# Designing a helical binder for a BlaI/MecI/CopY regulator

The site on this target, a BlaI/MecI/CopY family transcriptional regulator from Bacteroidales, is a long helical surface where leucines and phenylalanines lie among charged side chains. A binder has to cover the greasy patches without stranding a charge away from water or a partner. None of the binders here has been made or assayed, and all structures and binding effects come from computation.

Target sequence: MKKELEKLTDKEEETLTLLWEYGPCAVKELLAHFSEPKPHVNTLSTFVRSLEHKGYVGHEPGRYGGFNYFATCSKSDYRRGVLSKIVQRFFGSAFSLASNLVEDHLDDEELRSLLKMIENNKKIENNKKGAGK

Starting binder sequence: NDDEDIEEVEEMIANLIDLIEEYIEVLRRSGAGGGDAKEELDELEKEALELIEAIEKFIEEHDLDPFKPVIEIFKKIVKIAAKKR

The two are predicted to dock like this:
């Protein structure tokens, strides 16, 4: 299973933010917390189902039918994931700069340790050890 | 807000990358013991380290801890390059 934080649209992120504050709740209850202009209830349901598919939202049975929805991760965990993904691009730049130093000096222990450190940080995915394909 | 903080730190890091790239370029062109480039290398190194320190403070002030490892790596790159002067 692929392990990474899927990018959210602005509307999906807004929806998740409201679920952190007001969930668990039904889609209709969640709609009341949107500022004007509010999305149509069917559109909001689509955002919620997209968040559920992406693994950010779960549901539980409502008291009188239907579902109540809730965020499955904390706001701080989501933020950390977003930041970590943004940071990944800069490790590529770090590798490029370090590689320019190696070009003229092939066997420098300090530089090799640096390149190993960069490679380790570029591979920071929660590898599903034992989960395989 | 978070979006503005992320944009700011990304811009600071982009500037740092450009600065380090220029430092390494001048270093490579000056070769070992390039005396006539010493002043330029000194200034670039100072600017890079000052910018790194500013980024470190910004990260701490704005709870941007996931950026810390890459900034430490950029700092090590500058330090290693300085040893090769």
């Amino acid at each position: 299973m692929k392990k990474e934080l899927e990018k959210l649209t602005d509307k999906e992120e807004e929806t998740l933010t409201l679920l952190w504050e007001y969930g668990p709740c039904a889609v209709k209850e969640l709609l009341a917390h949107f500022s004007e202009p509010k999305p149509h209830v069917n559109t909001l349901s689509t955002f919620v189902r997209s968040l559920e598919h992406k693994g950010y939202v779960g549901h539980e049975p409502g008291r009188y039918g239907g579902f109540n929805y809730f965020a499955t991760c904390s706001k701080s965990d989501y933020r950390r994931g977003v930041l970590s993904k943004i940071v990944q691009r800069f490790f590529g730049s770090a590798f490029s700069l370090a590689s320019n130093l190696v070009e003229d000096h092939l066997d420098d222990e300090e530089l090799r340790s640096l390149l190993k450190m960069i490679e380790n940080n570029k591979k920071i995915e929660n590898n599903k050890k034992g989960a395989g394909k | 807000n978070d979006d503005e903080d992320i944009e700011e730190v990304e811009e600071m890091i982009a500037n740092l990358i450009d600065l380090i790239e220029e430092y390494i370029e001048v270093l490579r062109r000056s070769g070992a013991g390039g005396g006539d480039a010493k002043e330029e290398l000194d200034e670039l190194e100072k600017e890079a380290l000052e910018l790194i320190e500013a980024i470190e403070k910004f990260i701490e002030e704005h709870d941007l801890d996931p950026f810390k490892p890459v900034i430490e790596i950029f700092k090590k790159i500058v330090k290693i390059a300085a040893k090769k002067r």

This 85-residue minibinder lays its first and third helices along the site. Mutations are always in the binder, and each mutant is compared with its parent, the best design up to that point.

## The binder's N-terminal end and helix 1

The first mutant has phenylalanine in place of Asp3, a loop residue with no lasting contact to the target. The mutation is predicted to strengthen binding, and this mutant becomes the parent. The ring lies against target Glu13, Trp20, Tyr78 and Arg79, while binder Asp2 moves its salt bridge from target Arg79 to Lys75. Phenylalanine probably covers aromatic rings and side-chain methylenes that a small, hydrated carboxylate cannot.

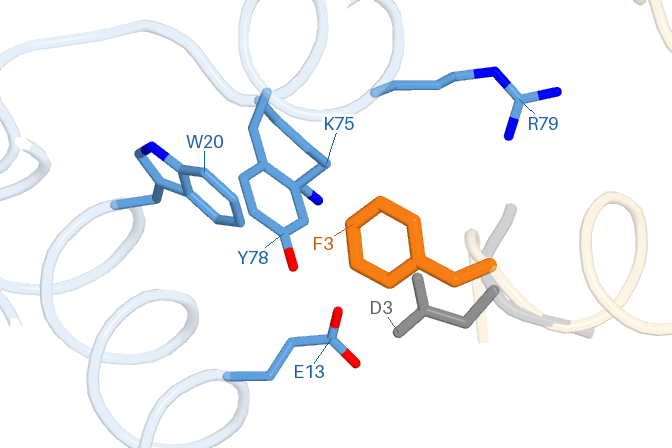
Phenylalanine (orange) in place of Asp3 (gray), with the old binder laid onto the new pose and target Glu13, Trp20, Lys75, Tyr78 and Arg79 in blue. Dashes in these pictures mark polar contacts in a single prediction; the description keeps to bonds found in a majority of the models.

Next come tyrosine in place of Glu7, which has no stable partner on the target, and valine in place of Ile17, which rests on target Phe90. Predicted affinity rises, and both mutations pass into the new parent. Tyr7 hydrogen-bonds to target Glu13 and leans on Val82, while Val17 meets Phe90 and Ser93. Trading an acid near Glu13 for a hydrogen-bond donor plausibly helps, but neither mutation is tried alone.

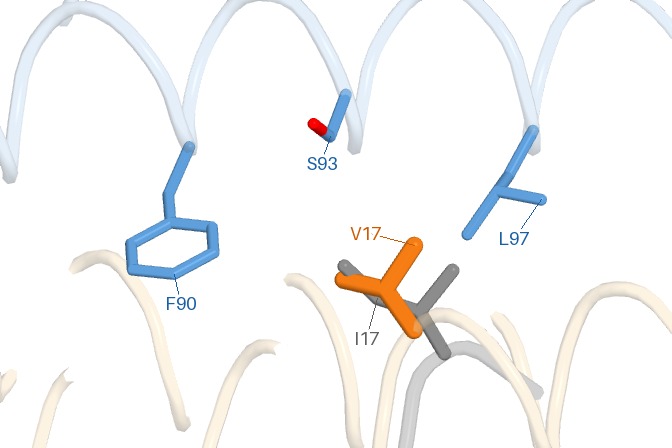
Valine in place of Ile17, near target Phe90, Ser93 and Leu97.

## Helix 3 and the contacts on either side

Glutamate in place of Pro66 changes a residue early in helix 3 that only grazes target Leu83 and Val87. This is predicted to weaken binding greatly. Glu66 just brushes Leu83, and binder Phe3 loses target Lys75 and Arg79. Proline may set the local backbone shape, and a carboxylate is probably a poor neighbor for these nonpolar residues.

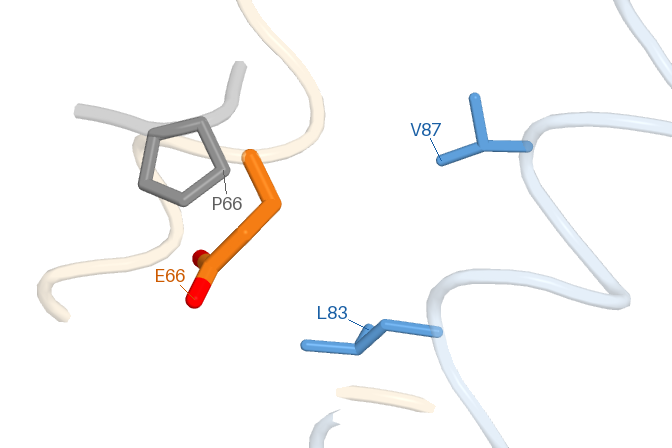
Glutamate in place of Pro66, beside target Leu83 and Val87.

The same Pro66 mutation is then paired with arginine in place of Lys84, which forms a salt bridge with target Asp108. Predicted affinity falls steeply. The binder shifts, with Glu66 reaching target Ser76 and Arg79, and Arg84 reaching Leu101 and the backbone of Asn100. Phe3 again loses target Lys75 and Arg79, so the new polar contacts seem not to make up for replacing the proline.

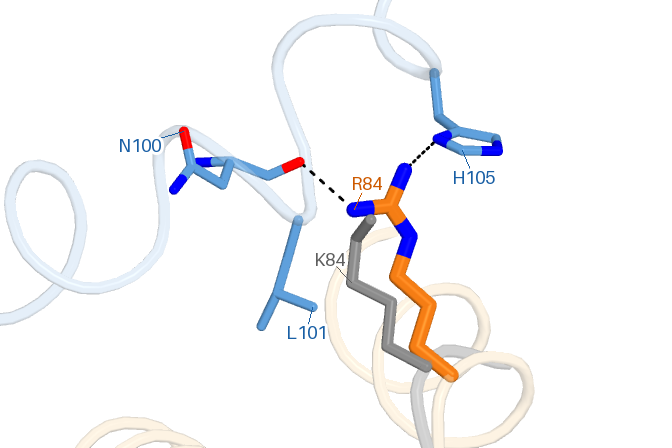
Arginine in place of Lys84, with the old binder laid onto the new pose, near target Asn100, Leu101 and His105.

Another mutant puts serine in place of Glu21, which lies on target Leu97, and glutamine in place of Lys76, which runs along Leu114 and Met117. The pair is predicted to be harmless but no help, and the parent stays. Only faint contacts with Leu97 and Leu114 survive, suggesting that the original long side chains add little.

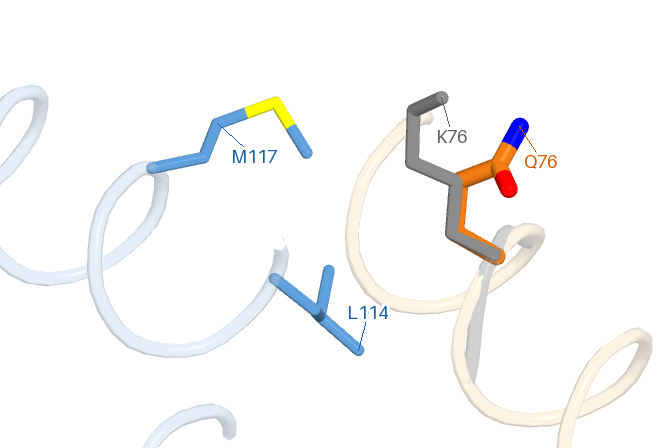
Glutamine in place of Lys76, near target Leu114 and Met117.

Glutamine in place of Phe3, the ring beside target Trp20 and Tyr78, comes with tyrosine in place of Ile13, a neighbor of target Phe90. The combination is computed to be highly unfavorable. Tyr13 still touches Phe90, but Gln3 finds no lasting partner, and binder Asp2 leaves target Lys75. The missing ring is the likelier cause, though Tyr13 may contribute.

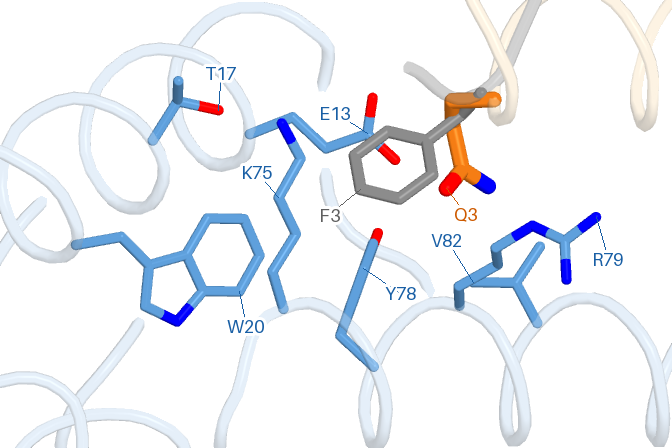
Glutamine in place of Phe3, with target Glu13, Trp20, Lys75, Tyr78 and Arg79.

Proline in place of Val70, which contacts target Val87, Phe90 and Phe91, is combined with arginine in place of Lys84, the partner of target Asp108. Predicted affinity holds about level. Pro70 keeps Val87 and Phe91, while Arg84 retains the salt bridge and adds His105. Proline may fit because it is compact, nonpolar and near the start of the helix.

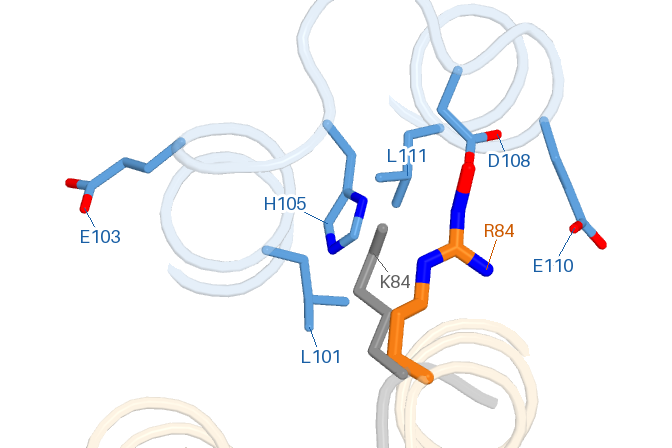
Arginine in place of Lys84, among target His105, Asp108, Glu110 and Leu111.

Arginine in place of Lys84 is also tried alone, opposite target Asp108. It is computed to be neutral. Arg84 preserves the salt bridge and touches target Leu111, so either base appears to serve. This also points to Glu66 as the source of the loss when those two are combined.

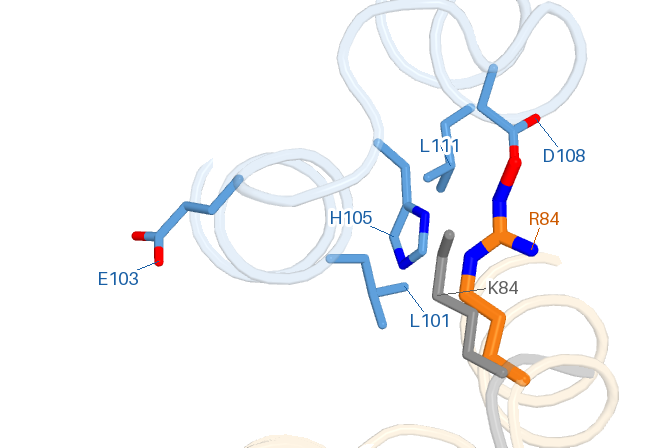
Arginine in place of Lys84, near target His105, Asp108 and Leu111.

## Around target Arg89 and Phe90

Glutamate in place of Ala14 enlarges a residue that sits against target Phe90. Predicted binding hardly changes. Glu14 keeps that contact and gains a salt bridge to target Arg89, which may be too exposed to water to be worth much.

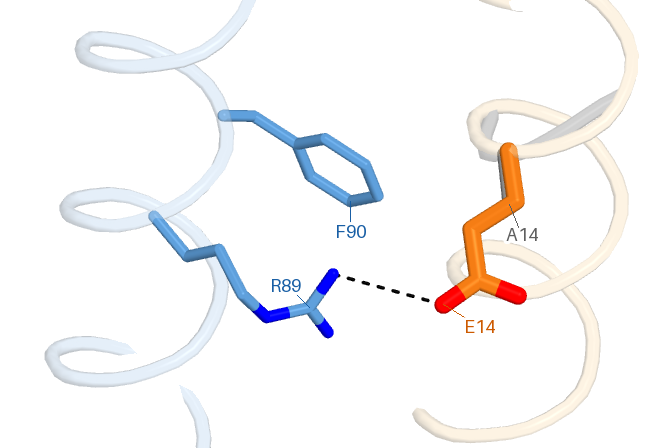
Glutamate in place of Ala14, beside target Arg89 and Phe90.

Aspartate in place of Ala14, again at target Phe90, is joined by isoleucine in place of Val9, which makes no regular target contact. The computed effect is negligible. Ile9 stays out of the interface, and Asp14 touches Phe90 and pairs with Arg89, apparently with as little benefit as the longer acid.

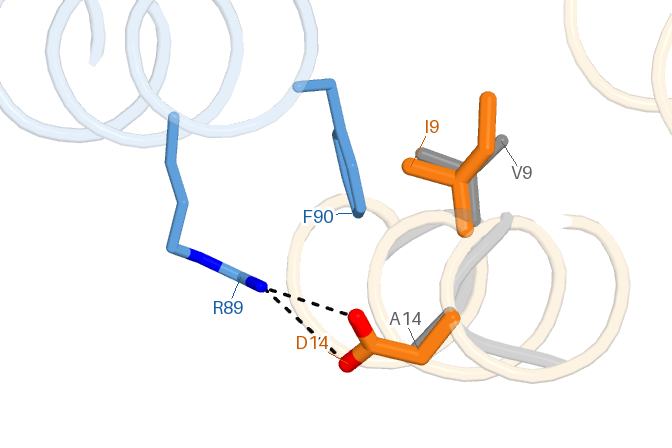
Aspartate in place of Ala14 and isoleucine in place of Val9, shown with target Arg89 and Phe90.

Tyrosine in place of Phe3 adds a hydroxyl to the ring that touches target Glu13, Trp20, Lys75, Tyr78 and Arg79. The mutation is predicted to be harmful. Tyr3 holds Trp20, Tyr78 and Arg79 but loses Glu13 and Lys75. The hydroxyl probably needs room or a partner that this spot does not readily offer.

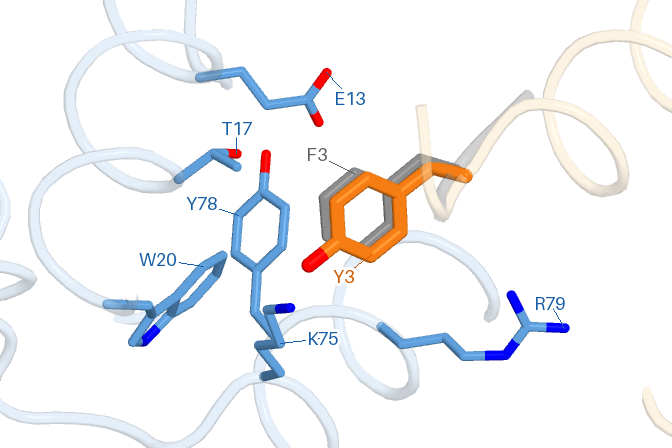
Tyrosine in place of Phe3, with target Glu13, Trp20, Lys75, Tyr78 and Arg79.

The next mutant has asparagine in place of Ala14, on target Phe90, and serine in place of Lys84, opposite target Asp108. Together they are predicted to be harmless, with no gain. Asn14 hydrogen-bonds to target Arg89, and Ser84 touches His105 with no bridge to Asp108. That bridge looks dispensable, unless the two mutations offset each other.

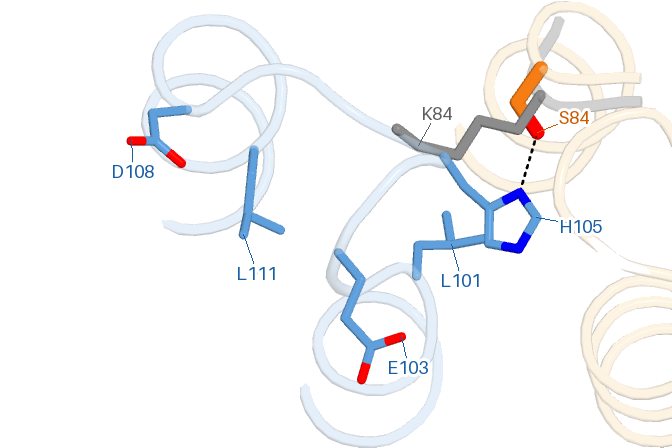
Serine in place of Lys84, near target His105, Asp108 and Leu111.

Aspartate in place of Glu10 shortens an acid that lies across target Ile86 and Phe90 and pairs with Arg89. Predicted affinity is essentially unchanged. Asp10 maintains all of these contacts, so the exact reach seems unimportant.

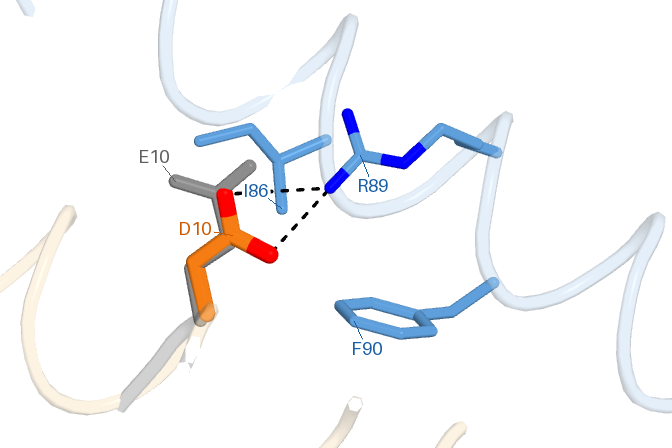
Aspartate in place of Glu10, beside target Ile86, Arg89 and Phe90.

Methionine in place of Ile13, against target Phe90, is tried with arginine in place of Gly31, which has no settled target contact. The pair is predicted neither to strengthen nor to weaken binding. Met13 stays on Phe90, presumably as an adequate nonpolar substitute, and Arg31 only skims target Leu106.

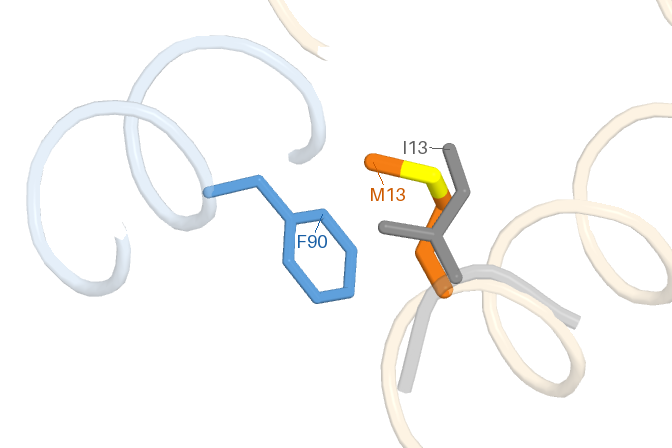
Methionine in place of Ile13, next to target Phe90.

Lysine in place of Leu27, which scarcely reaches target Leu101, accompanies tyrosine in place of Phe67, which spans target Leu83, Ile86, Val87 and Phe90. Computed binding remains close to the parent's. Lys27 sits clear of the target, and Tyr67 gives up Phe90 but keeps the aliphatic partners, which may be enough.

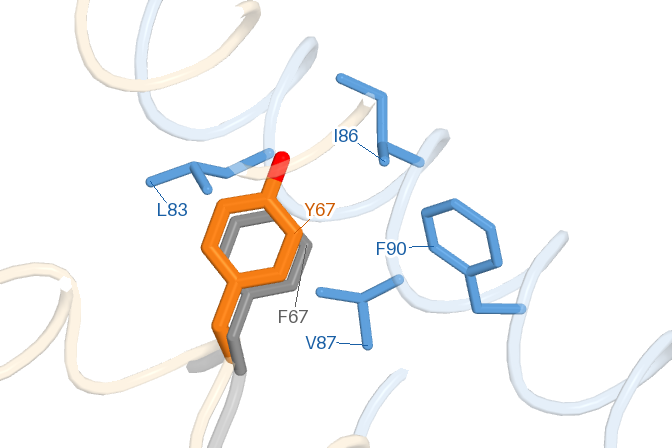
Tyrosine in place of Phe67, against target Leu83, Ile86, Val87 and Phe90.

## Around target Lys75 and Arg79

Tryptophan in place of Ile6, which rests on target Arg79 and Leu83, comes with leucine in place of Glu10, the partner of target Arg89. These mutations are predicted to weaken binding severely. Trp6 adds target Tyr78, but binder Phe3 loses Lys75 and Arg79. Leu10 still covers Ile86 and Phe90 without the salt bridge. Crowding by the indole, the lost charge or both could be responsible.

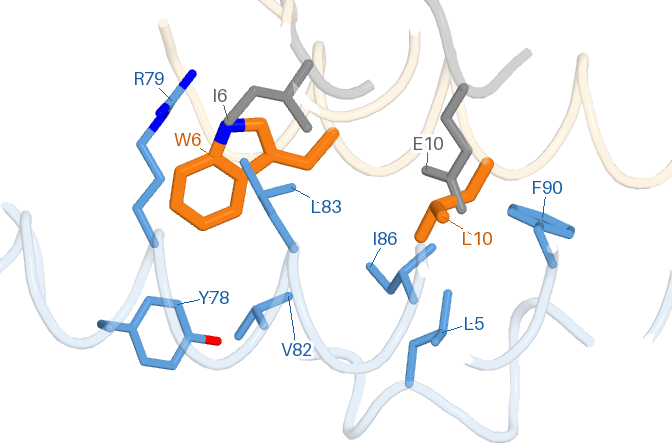
Tryptophan in place of Ile6 and leucine in place of Glu10, with target Tyr78, Arg79, Leu83, Ile86 and Phe90.

Glutamate in place of Asp2 lengthens a residue that pairs with target Lys75 and hydrogen-bonds through its backbone to Arg79. The mutation is computed to be neutral. Both interactions persist, probably because the loop can accommodate either acid.

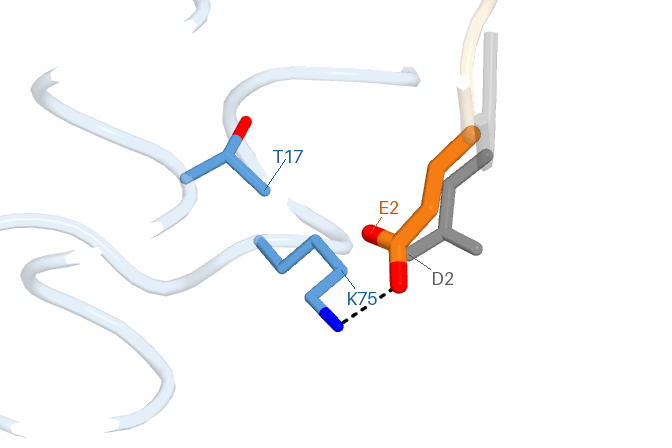
Glutamate in place of Asp2, near target Thr17 and Lys75.

Aspartate in place of Phe3 restores the starting residue where the ring meets target Trp20 and Tyr78, alongside methionine in place of Leu27, at the fringe of target Leu101. Predicted affinity falls sharply. Met27 is as marginal as the leucine, while Asp3 has no lasting contact and binder Asp2 returns its salt bridge to target Arg79. This mirrors the first mutant and implicates the loss of phenylalanine.

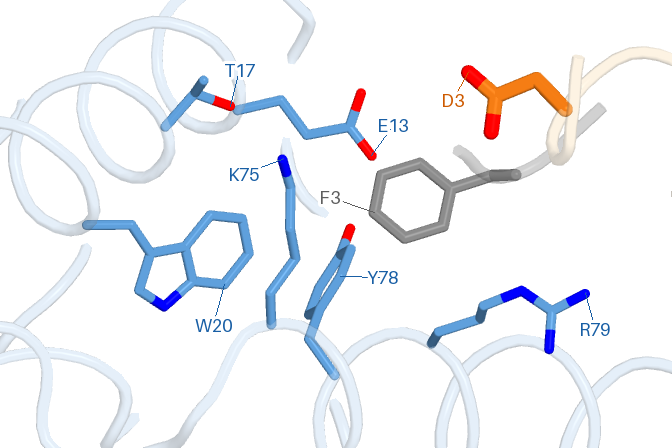
Aspartate in place of Phe3, with target Glu13, Trp20, Lys75, Tyr78 and Arg79.

Threonine in place of Ile6, on target Arg79 and Leu83, is paired with leucine in place of Phe74, on target Ala94 and Leu97. The pair is computed to be unfavorable. Thr6 keeps only Leu83 and Leu74 only Ala94. Both smaller side chains probably cover less nonpolar surface, but their shares of the loss cannot be separated.

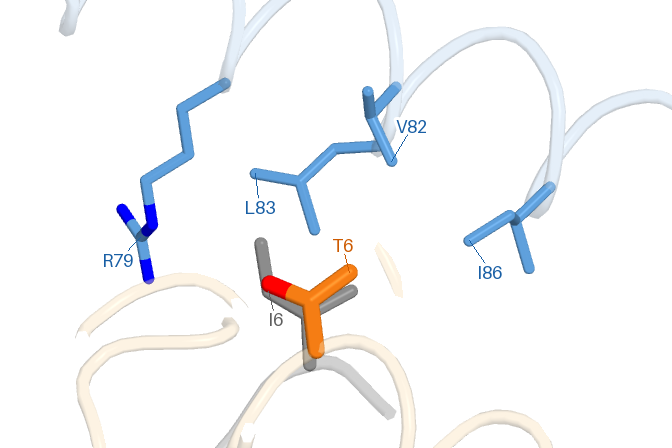
Threonine in place of Ile6, near target Arg79, Val82, Leu83 and Ile86.

## The resulting complex

The best design carries Phe3, Tyr7 and Val17, from the first two mutants. It is predicted to bind far more strongly than the starting binder, with a confidently modelled interface.

Final binder sequence: NDFEDIYEVEEMIANLVDLIEEYIEVLRRSGAGGGDAKEELDELEKEALELIEAIEKFIEEHDLDPFKPVIEIFKKIVKIAAKKR

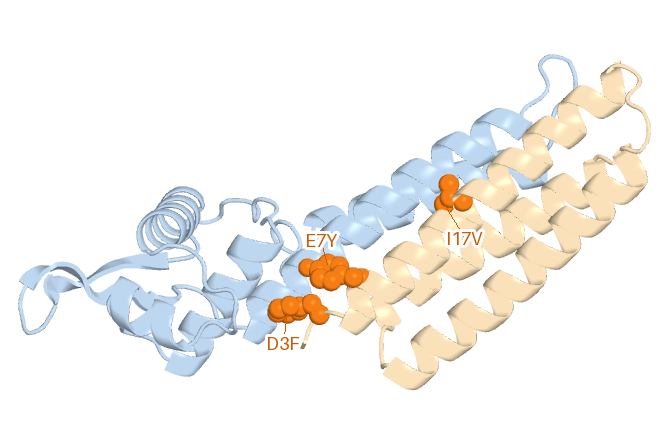
The whole final complex, with the target pale blue, the binder pale orange and the side chains that differ from the start as orange spheres.

## What this target wants from a binder

The predictions favor phenylalanine at binder position 3, against target Trp20, Tyr78 and Arg79, where even tyrosine does less well. They also favor Tyr7, donating a hydrogen bond to target Glu13, together with Val17. Pro66 is best kept despite its slight contact.

The modelled core is nonpolar. Binder Ile6, Ile13, Phe67, Val70, Ile73, Phe74 and Ile80 cover the target from Leu83 through Phe90, Phe91 and Leu97 to Leu114. Positions 13, 67 and 70 accept methionine, tyrosine and proline respectively in the combinations tried. Either acid serves at positions 2 and 10, facing target Lys75 and Arg89, while positions 14, 21, 76 and 84 look permissive.

The predictions argue against small or polar replacements for Phe3, glutamate at 66, Trp6 combined with Leu10, and shrinking positions 6 and 74 together. An extra salt bridge from position 14 brings no predicted gain, so well-fitted nonpolar contact looks the better investment.